The target is UPF0102 protein HOJ77_03100, a bacterial protein, and the binder is an antibody Fv; residues are numbered sequentially along each chain as shown.

Target sequence: MAKHNKLGKDGELIAFMVLQRDGYNILQTNWKFQKAEVDIIAQKDGFLIFIEVKTRGSKKFGNPSDSIDKKKISLYKDAVEGYLEQYPSELEVRFDVVNIIIGKDETEIEHIPNAF

Starting antibody, heavy chain then light chain: VH: QVQLVQSGAEVKKPGSSVKVSCKASGGTSGPSTLSWVRQAPGQGLEWMGWIIPTPGVVNYAQKFQGRVIITADESSNTAYMELNSLKSEDTAVYYCAKDLNPSNPYSPDDPGQKIEIWGQGTMVTVSS VL: DIVLTQTPLSLPVSLGDQASISCRSSQSLVNSNGNTHLHWYLQKPGQSPKLLIYKVSNRASGVPDRFSGSGSGTDFTLKISRVEAEDLGVYFCSQEYRSFRWTFGAGTKLELK

Predicted complex (target, then binder):
């Protein structure tokens, strides 16, 4: 049974839809390596892209794009190394954020390339 | 082949509500939006909102917030649009439309190609 | 929401003419991932709208090559190189750029002189 809340899982489904519709080749979802978990790994335009999905239930709690801490960035870099050991690639690595706000009557979606 | 089949025409009185159904037949895969769009006689197209049936997330057009409720029943592959507090200006043909994702691994279409299907429309007439 | 302004609203033509329809957006439709979600539709009387052009310039399946789309940012154009009888009807531009919030232009009626 998953320990993640429903809001986070809904956000990841929406992010998957957004990226797939925009022509991203989705390679992995919820990929784990040691202490790191990467929400989405995708490929597009010569990039291998590691994507963090940030989801909130209301604008009242601020924009989900609020900073990604240094520990998380370090874990993502470890995940890149682990991924490339299993799936060698010559593609340039990129880190993106997808911000999602799921309200009662509105949903906001923002994809930020090169976010970290 | 995916088709969208809508419920039949309705005649309503001002102040009442209408609930239009849109049943998808044929397979779809992955999350996608299902939108409701209306067209008053002789007028243009107005988007009312969308639903992503799984996980049931909605997004309503500002004009219809507070009056529209969009839902989906995954077990029957049916979406619904309910419009409350009807007025004569709500007389229109109501369409459902679905954007099929061509990059979905279960679709035979070219990656990146936009594929969109529309229901046949449901005439809703609001008159005294 | 994003407003799309179409011109002209009525376009009388003779068969074989070139036709050009303009769509202007109240804000840029280029999103942060580089895509531009501006689409064109044809609606004939009594029918649902039918997709012609997606993402500015890509013809939908089955659409003849006499239809072409172009533009950038906020200004977009649909062209028909040689109008045929089957091309008559109302043309709409649409966008769903931010969070798939779909809006439409008011339409351009392509009709015989």
């Amino acid at each position: 049974m998953a320990k993640h809340n429903k809001l986070g899982k809904d956000g990841e489904l929406i992010a998957f839809m957004v990226l797939q519709r925009d022509g991203y080749n989705i390679l992995q979802t919820n990929w784990k390596f040691q202490k790191a978990e990467v929400d989405i790994i995708a490929q597009k335009d010569g990039f291998l892209i590691f994507i963090e999905v940030k989801t909130r239930g209301s604008k009242k709690f601020g924009n989900p794009s609020d900073s990604i801490d240094k520990k998380k960035i370090s874990l993502y870099k470890d995940a890149v190394e682990g991924y490339l050991e299993q799936y060698p690639s010559e593609l340039e690595v990129r880190f993106d954020v997808v911000n999602i706000i799921i309200g009662k009557d509105e949903t906001e979606i923002e994809h930020i390339p090169n976010a970290f | 082949q995916v088709q969208l089949v809508q419920s039949g025409a309705e005649v309503k009185k001002p102040g009442s509500s209408v609930k239009v159904s849109c049943k998808a037949s044929g397979g779809t895969s992955g999350p996608s939006t299902l939108s409701w769009v209306r067209q008053a006689p002789g007028q243009g197209l107005e988007w009312m909102g969308w639903i992503i049936p799984t996980p049931g997330v909605v997004n309503y057009a500002q004009k219809f917030q507070g009056r529209v409720i969009i839902t989906a029943d995954e077990s029957s592959n049916t979406a619904y649009m309910e419009l409350n507090s009807l007025k004569s200006e709500d007389t229109a043909v109501y369409y459902c439309a679905k954007d099929l994702n061509p990059s979905n691994p279960y679709s035979p279409d070219d990656p990146g190609q936009k594929i969109e299907i529309w229901g046949q429309g449901t005439m809703v007439t609001v008159s005294s | 929401d994003i407003v799309l302004t179409q011109t002209p609203l009525s376009l009388p033509v003779s068969l074989g003419d070139q036709a050009s329809i303009s769509c202007r957006s109240s804000q840029s439709l280029v999103n942060s991932n580089g895509n531009t979600h501006l689409h064109w539709y044809l609606q004939k009387p009594g029918q649902s709208p039918k997709l012609l052009i997606y993402k500015v310039s890509n013809r939908a399946s089955g659409v003849p090559d006499r239809f072409s789309g172009s533009g950038s940012g906020t200004d977009f154009t649909l062209k028909i190189s040689r109008v045929e009888a089957e091309d008559l009807g109302v043309y709409f531009c649409s966008q769903e750029y931010r969070s798939f919030r779909w809006t439409f232009g008011a339409g351009t009626k392509l009709e015989l002189k």

Every structure here is a model, and every verdict on binding comes from a computed prediction about the interface, not from a measurement.

## Trial 1: heavy-chain Ser32Asn

We begin in CDR-H1 with the mutation Ser32Asn on the heavy chain. It is predicted to be strongly deleterious, so the parent sequence stays as it is. In the parent, heavy-chain Ser32 makes only slight contact with Met17, on a helix of the target. With asparagine there, the model no longer settles on a trustworthy placement of the antibody. Asparagine is larger and carries a polar amide, which probably suits the space beside a methionine less well than a small serine does.

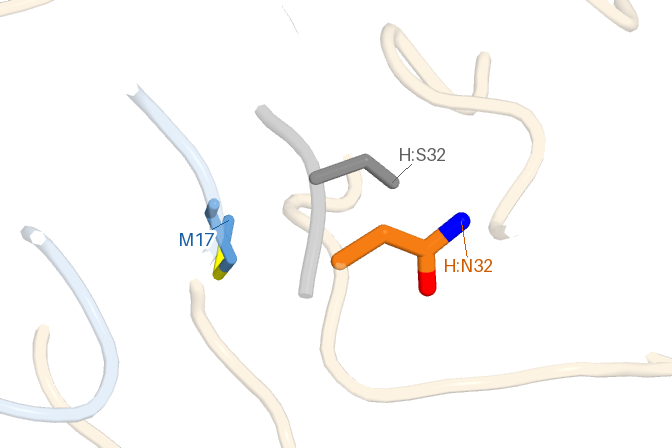
Heavy-chain Ser32Asn near target Met17, with the old side chain in gray, the new one in orange and the target residue in blue. Each close-up shows one of several predicted models, with close polar atoms joined by dashes; the text goes by what most predictions agree on, which may be fewer bonds.

## Trial 2: heavy-chain Ser103Gly

Now to CDR-H3, where the mutation is Ser103Gly. The calculation disfavors it by a large margin, and the parent sequence is kept. Heavy-chain Ser103 has a light touch on the target's Gln20 before the change; afterwards the predicted complex loses its definition. Glycine has no side chain and gives the backbone more freedom, so a less settled loop is a plausible cause. The slight starting contact alone would not have foretold so large a drop.

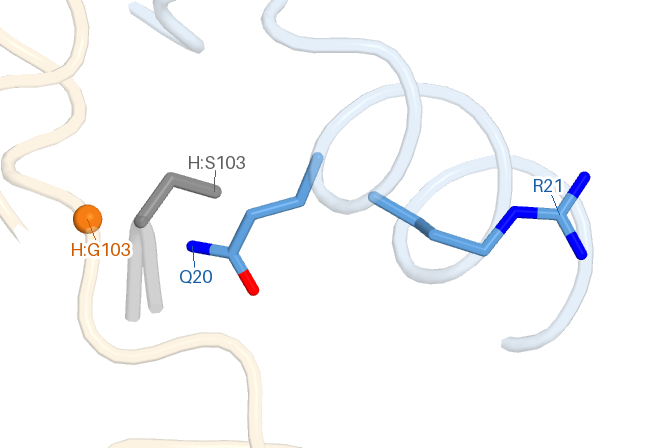
Heavy-chain Ser103Gly, with target residues Gln20 and Arg21.

## Trial 3: heavy-chain Pro102Ala

One position back in the same loop, the mutation is Pro102Ala. Computed binding goes up, plainly though not dramatically, and Pro102Ala is carried into the parent sequence. Neither the old proline nor the new alanine holds a steady contact with the target, so the contacts do not explain the gain. One possible reading is that alanine, lacking proline's ring, lets the loop adopt a better shape.

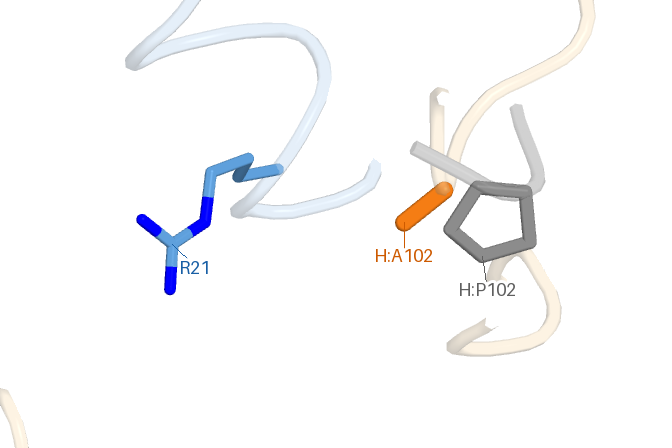
Heavy-chain Pro102Ala, with target residue Arg21.

## Trial 4: heavy-chain Asp99Trp

Still in CDR-H3, we replace an acid with a large aromatic: Asp99Trp. This mutation is predicted to destabilize the complex badly, and it is dropped. In the parent sequence, heavy-chain Asp99 forms a salt bridge with Arg21 on the target's helix. Tryptophan has no negative charge to offer that arginine, and it is far bulkier. Losing the charge pair is the likeliest reason that the model can no longer place the antibody with confidence.

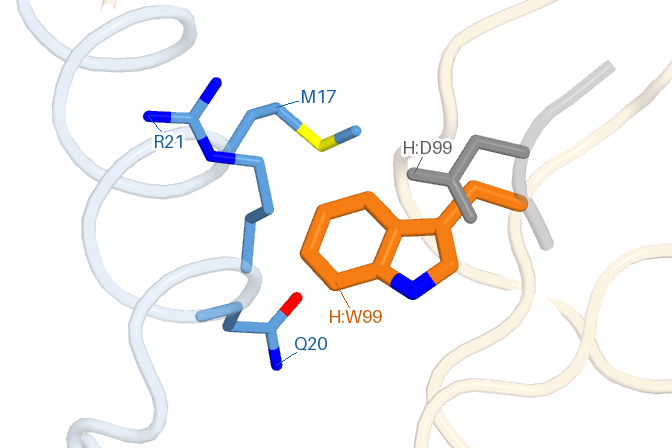
Heavy-chain Asp99Trp, with target residues Met17, Gln20 and Arg21.

## Trial 5: heavy-chain Pro108Ile

Further along CDR-H3 comes Pro108Ile. It underperforms the parent sequence in silico by a wide margin, so proline stays. Heavy-chain Pro108 only brushes the target's Asn25 and Gln43, yet the isoleucine version yields no dependable arrangement of the two proteins. Isoleucine lacks the ring that restrains proline's backbone, and a change in loop shape may matter more here than the faint contacts. That remains a guess.

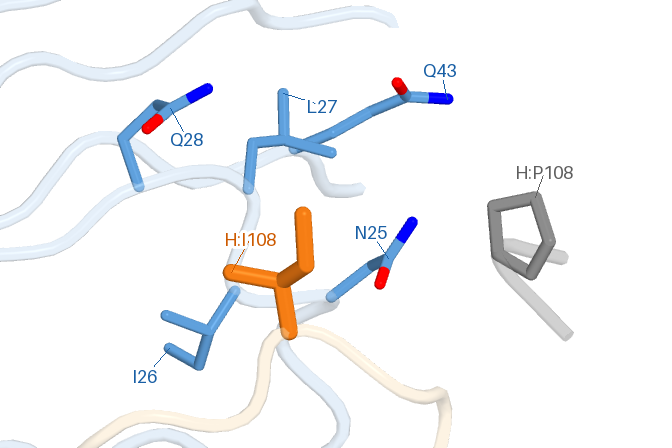
Heavy-chain Pro108Ile, with the variant laid onto the earlier design's pose and target residues Asn25, Ile26, Leu27, Gln28 and Gln43 drawn.

## Trial 6: heavy-chain Thr33Arg

Back in CDR-H1, the mutation is Thr33Arg. The prediction turns sharply against it, and the parent sequence is unchanged. Heavy-chain Thr33 sits against the target's Met17, a compact side chain beside a nonpolar one. Arginine brings length and a positive charge that methionine cannot balance, which probably disturbs the close fit. The modelled interface is no longer reliable.

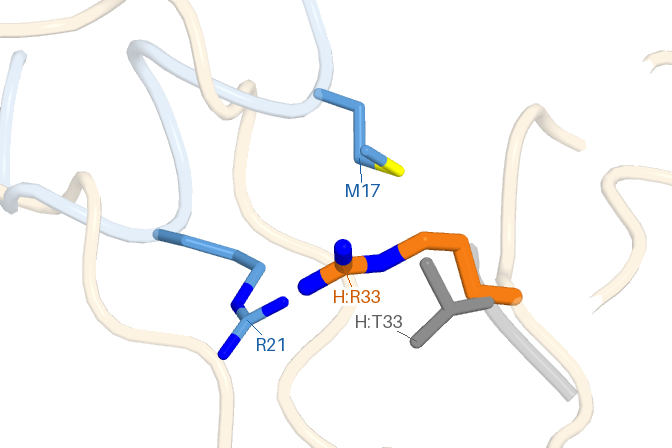
Heavy-chain Thr33Arg, with the variant laid onto the earlier design's pose and target residues Met17 and Arg21 drawn.

## Trial 7: light-chain Arg101Glu

We cross to the light chain and reverse a charge in CDR-L3 with Arg101Glu. Computed binding goes down steeply, and the mutation is not kept. Light-chain Arg101 lies at the edge of contact with Glu106, in a loop of the target. A positive side chain near that acid is compatible; a glutamate there would set negative against negative. Repulsion is a reasonable inference for why the predicted complex loses its footing.

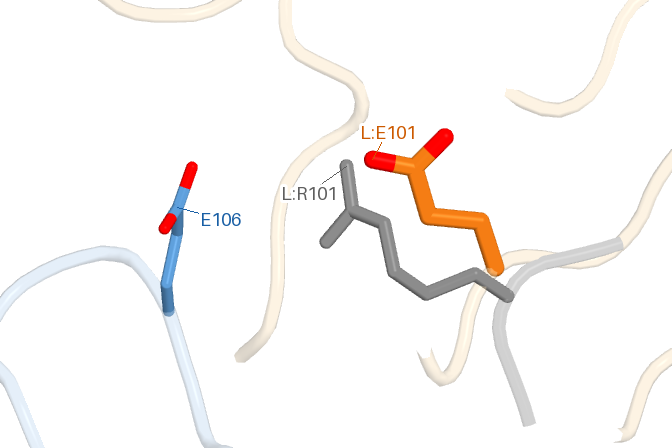
Light-chain Arg101Glu, with the variant laid onto the earlier design's pose and target residue Glu106 drawn.

## Trial 8: heavy-chain Asn101Ser

In CDR-H3 again, the mutation is Asn101Ser. It outperforms the parent sequence in silico by a large margin and is carried forward beside Pro102Ala. Heavy-chain Asn101 had only grazed the target's Gln20, whereas Ser101 rests against Arg21. Its neighbor gains too: heavy-chain Ser103 now meets Gly23, and its side chain hydrogen-bonds to the backbone of Tyr24. The smaller serine probably lets this stretch of the loop sit closer to the target.

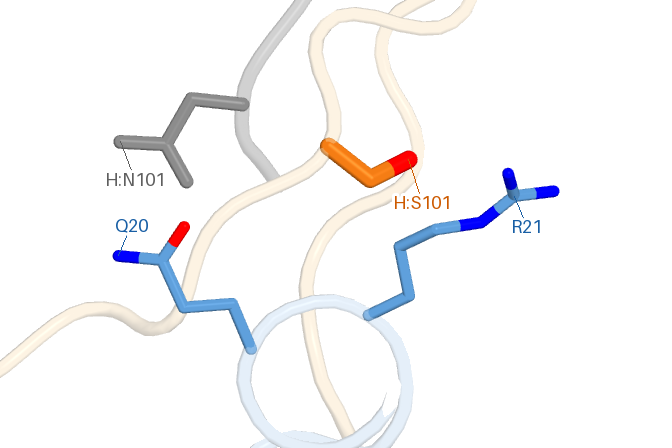
Heavy-chain Asn101Ser, with target residues Gln20 and Arg21.

## Trial 9: light-chain Ser32Phe

CDR-L1 is next, with Ser32Phe. The calculation strongly disfavors this mutation, and serine remains in the parent sequence. The side chain of light-chain Ser32 hydrogen-bonds to the backbone of the target's His111, and the residue also contacts Pro113. Phenylalanine cannot make that hydrogen bond and needs much more room. Either loss could be enough to explain why no firm binding mode emerges.

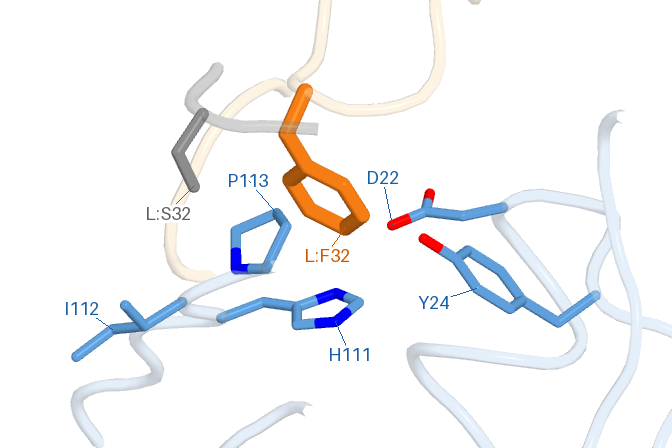
Light-chain Ser32Phe, with target residues Asp22, Tyr24, His111, Ile112 and Pro113.

## Trial 10: heavy-chain Ser101Asp

We return to the serine introduced at heavy-chain position 101 and test Ser101Asp. It is predicted to be strongly deleterious, so Ser101 stays. On charge alone, an aspartate near the target's Arg21 might look attractive, and the new residue does still contact that arginine. What disappears is the hydrogen bond from heavy-chain Ser103 to the backbone of Tyr24. That loss may contribute, but the contacts do not fully account for so large a fall.

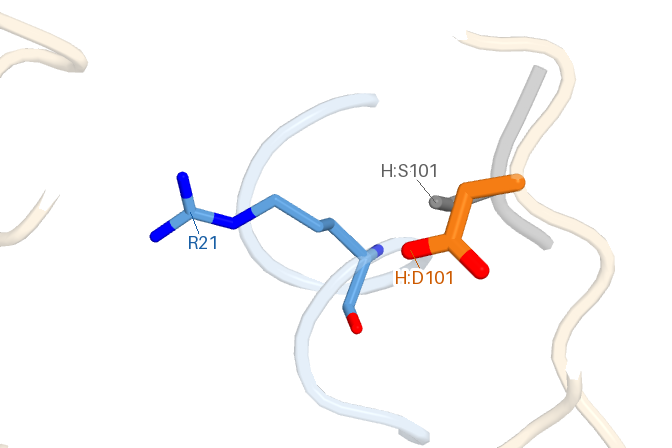
Heavy-chain Ser101Asp, with target residue Arg21.

## Trial 11: light-chain Phe100Arg

Light-chain Phe100, in CDR-L3, is the next position, and the mutation is Phe100Arg. Computed binding drops heavily, leaving the parent sequence in place. The phenylalanine lies against four target residues: Met17, Val18, Arg21 and Ile109. Arginine exchanges a nonpolar ring for a positive charge in a largely nonpolar setting that already includes an arginine. This mismatch probably explains why the model finds no convincing complex.

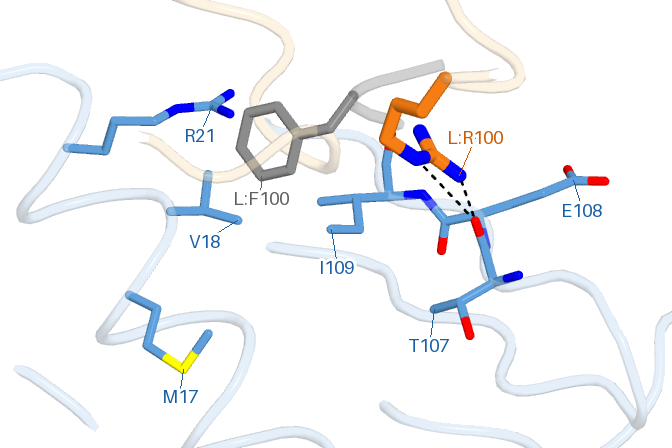
Light-chain Phe100Arg, with target residues Met17, Val18, Arg21, Thr107, Glu108 and Ile109.

## Trial 12: light-chain Phe100Ser

At the same position, Phe100Ser is also predicted to destabilize the complex severely, and it is rejected. The contacts at stake are the same, with Met17, Val18, Arg21 and Ile109 of the target. This time there is no added charge; the side chain is simply small and polar. Serine likely leaves much of the phenylalanine's space empty, and the antibody's modelled position becomes uncertain.

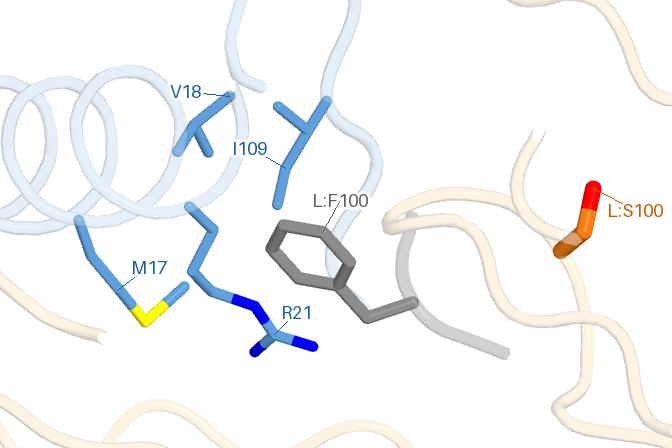
Light-chain Phe100Ser, with the variant laid onto the earlier design's pose and target residues Met17, Val18, Arg21 and Ile109 drawn.

## Trial 13: light-chain Ser32Leu

Here light-chain Ser32 in CDR-L1 becomes leucine. Ser32Leu falls far below the parent sequence in the prediction and goes no further. The serine's hydrogen bond to the backbone of His111, and its contact with Pro113, are again what is at risk. Leucine is nonpolar like phenylalanine, though smaller, and it too lacks a hydroxyl group. Losing the hydrogen bond is thus an inference that fits both substitutions.

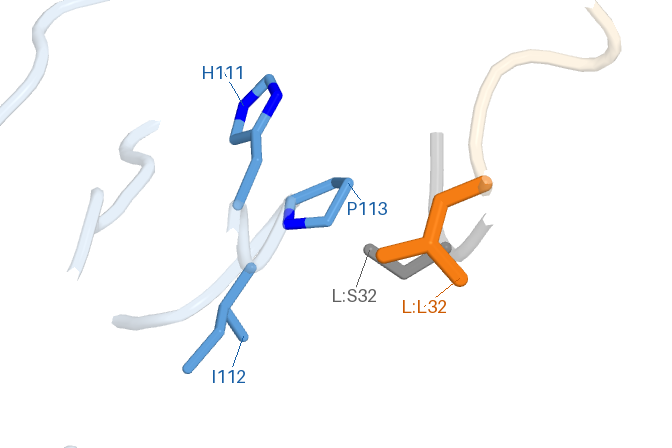
Light-chain Ser32Leu, with target residues His111, Ile112 and Pro113.

## Trial 14: light-chain Phe100Leu

The mutation is Phe100Leu, again in CDR-L3. It is strongly disfavored by the calculation, and phenylalanine is retained. Leucine preserves the nonpolar character facing Met17, Val18 and Ile109, yet the model still cannot fix the complex with confidence. Together with the arginine and serine results, this suggests that the site needs the size and flat aromatic ring of phenylalanine, not merely a greasy side chain.

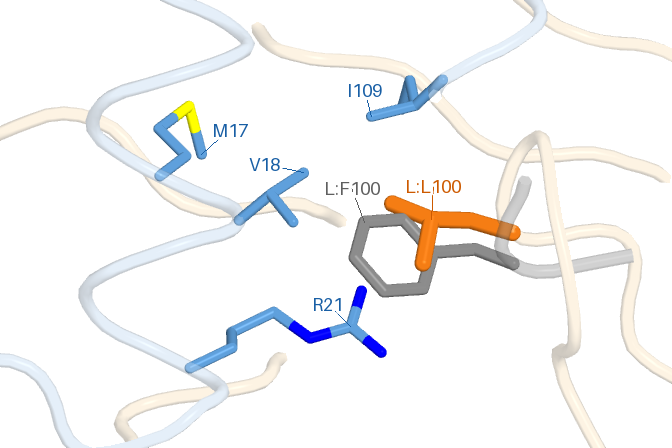
Light-chain Phe100Leu, with target residues Met17, Val18, Arg21 and Ile109.

## Trial 15: heavy-chain Asn59Arg

In CDR-H2, the mutation is Asn59Arg. It is predicted to be highly deleterious, and the parent sequence keeps its asparagine. Heavy-chain Asn59 touches Glu106 and Thr107 of the target, and its side chain hydrogen-bonds to the backbone of Thr107. Arginine's charge could in principle suit Glu106, but that does not rescue the prediction. The longer side chain probably cannot keep asparagine's compact fit.

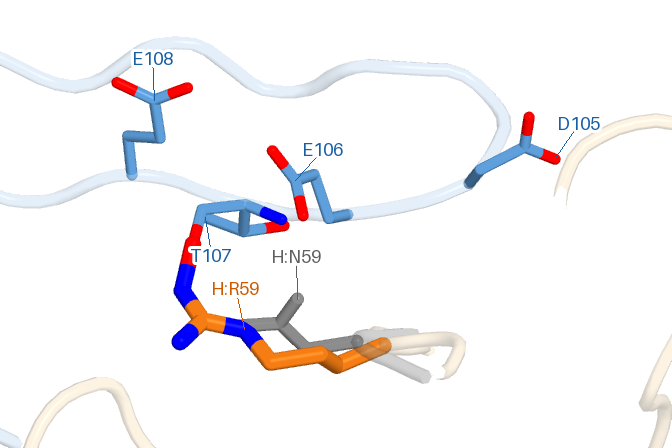
Heavy-chain Asn59Arg, with target residues Asp105, Glu106, Thr107 and Glu108.

## Trial 16: heavy-chain Pro55Ile

Staying in CDR-H2, we try Pro55Ile. The mutation is predicted to be beneficial, a plain gain, and it joins the parent sequence. Heavy-chain Pro55 contacts Asp10 and Leu13 on a target helix; Ile55 keeps both and adds Ile14. Elsewhere, heavy-chain Ala102 now meets Met17, and the backbones of Ala102 and Asn104 each hydrogen-bond to Gln20. There are costs: heavy-chain Thr33 loses its contact with Met17 and its hydrogen bond to Arg21, and Val57 loses Ile14. The added nonpolar contact is a likely part of the benefit.

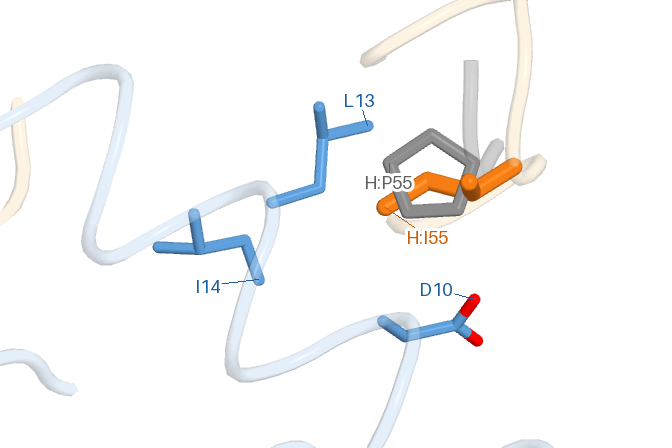
Heavy-chain Pro55Ile, with target residues Asp10, Leu13 and Ile14.

## Trial 17: heavy-chain Tyr106Trp

In CDR-H3, the mutation is Tyr106Trp. Its predicted effect is neutral, so the parent sequence is left alone. Heavy-chain Tyr106 lies against the target's Tyr24 and Asn25. Tryptophan keeps Asn25, gives up Tyr24, and gains a side-chain hydrogen bond to the backbone of Gly23. One aromatic replaces another, and the exchanged contacts seem roughly to balance.

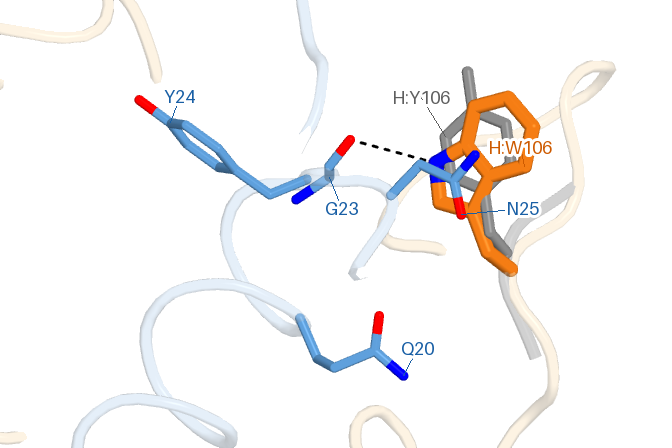
Heavy-chain Tyr106Trp, with target residues Gln20, Gly23, Tyr24 and Asn25.

## Where the design ends

The best design is the parent sequence from trial 16, with the heavy-chain mutations Pro102Ala, Asn101Ser and Pro55Ile. Its computed binding is far better than that of the starting antibody, and its predicted interface is confident.

Final antibody, heavy chain then light chain: VH: QVQLVQSGAEVKKPGSSVKVSCKASGGTSGPSTLSWVRQAPGQGLEWMGWIIPTIGVVNYAQKFQGRVIITADESSNTAYMELNSLKSEDTAVYYCAKDLSASNPYSPDDPGQKIEIWGQGTMVTVSS VL: DIVLTQTPLSLPVSLGDQASISCRSSQSLVNSNGNTHLHWYLQKPGQSPKLLIYKVSNRASGVPDRFSGSGSGTDFTLKISRVEAEDLGVYFCSQEYRSFRWTFGAGTKLELK

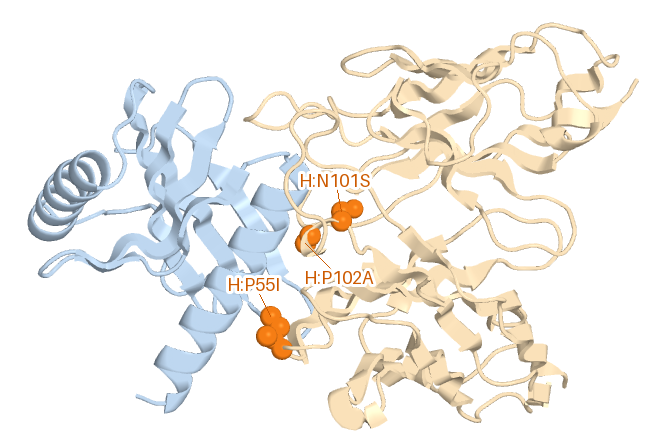
The whole final complex, with the target in pale blue, the binder in pale orange and the side chains that differ from the start as orange spheres.

## What this target wants from a binder

The predictions favor a nonpolar surface against the target helix that carries Leu13, Ile14 and Met17. Heavy-chain position 55 does better with isoleucine than with proline. Light-chain position 100 appears to need phenylalanine: arginine, serine and leucine all fail there in the model.

Around that surface, they favor small, well-placed polar groups. Light-chain Ser32 reaches the backbone of His111, and heavy-chain Asn59 reaches that of Thr107; every larger replacement tried at either position does badly. In CDR-H1, Ser32 and Thr33 are also best left small.

CDR-H3 is sensitive even where it touches the target lightly. Serine is preferred at 101 over both asparagine and aspartate, alanine over proline at 102, serine over glycine at 103, and proline over isoleucine at 108. Position 106 accepts either tyrosine or tryptophan.

Charge needs care. Replacing heavy-chain Asp99, which pairs with Arg21 in the starting model, is costly, although that salt bridge is not among the final design's listed contacts. Yet adding an acid at 101 is no help, so an opposite charge nearby is not enough by itself. Near Glu106, a light-chain glutamate at 101 is best avoided. The advice, then, is to fill the nonpolar patch, keep the compact hydrogen-bonding residues, and treat changes to CDR-H3 as changes to the whole loop.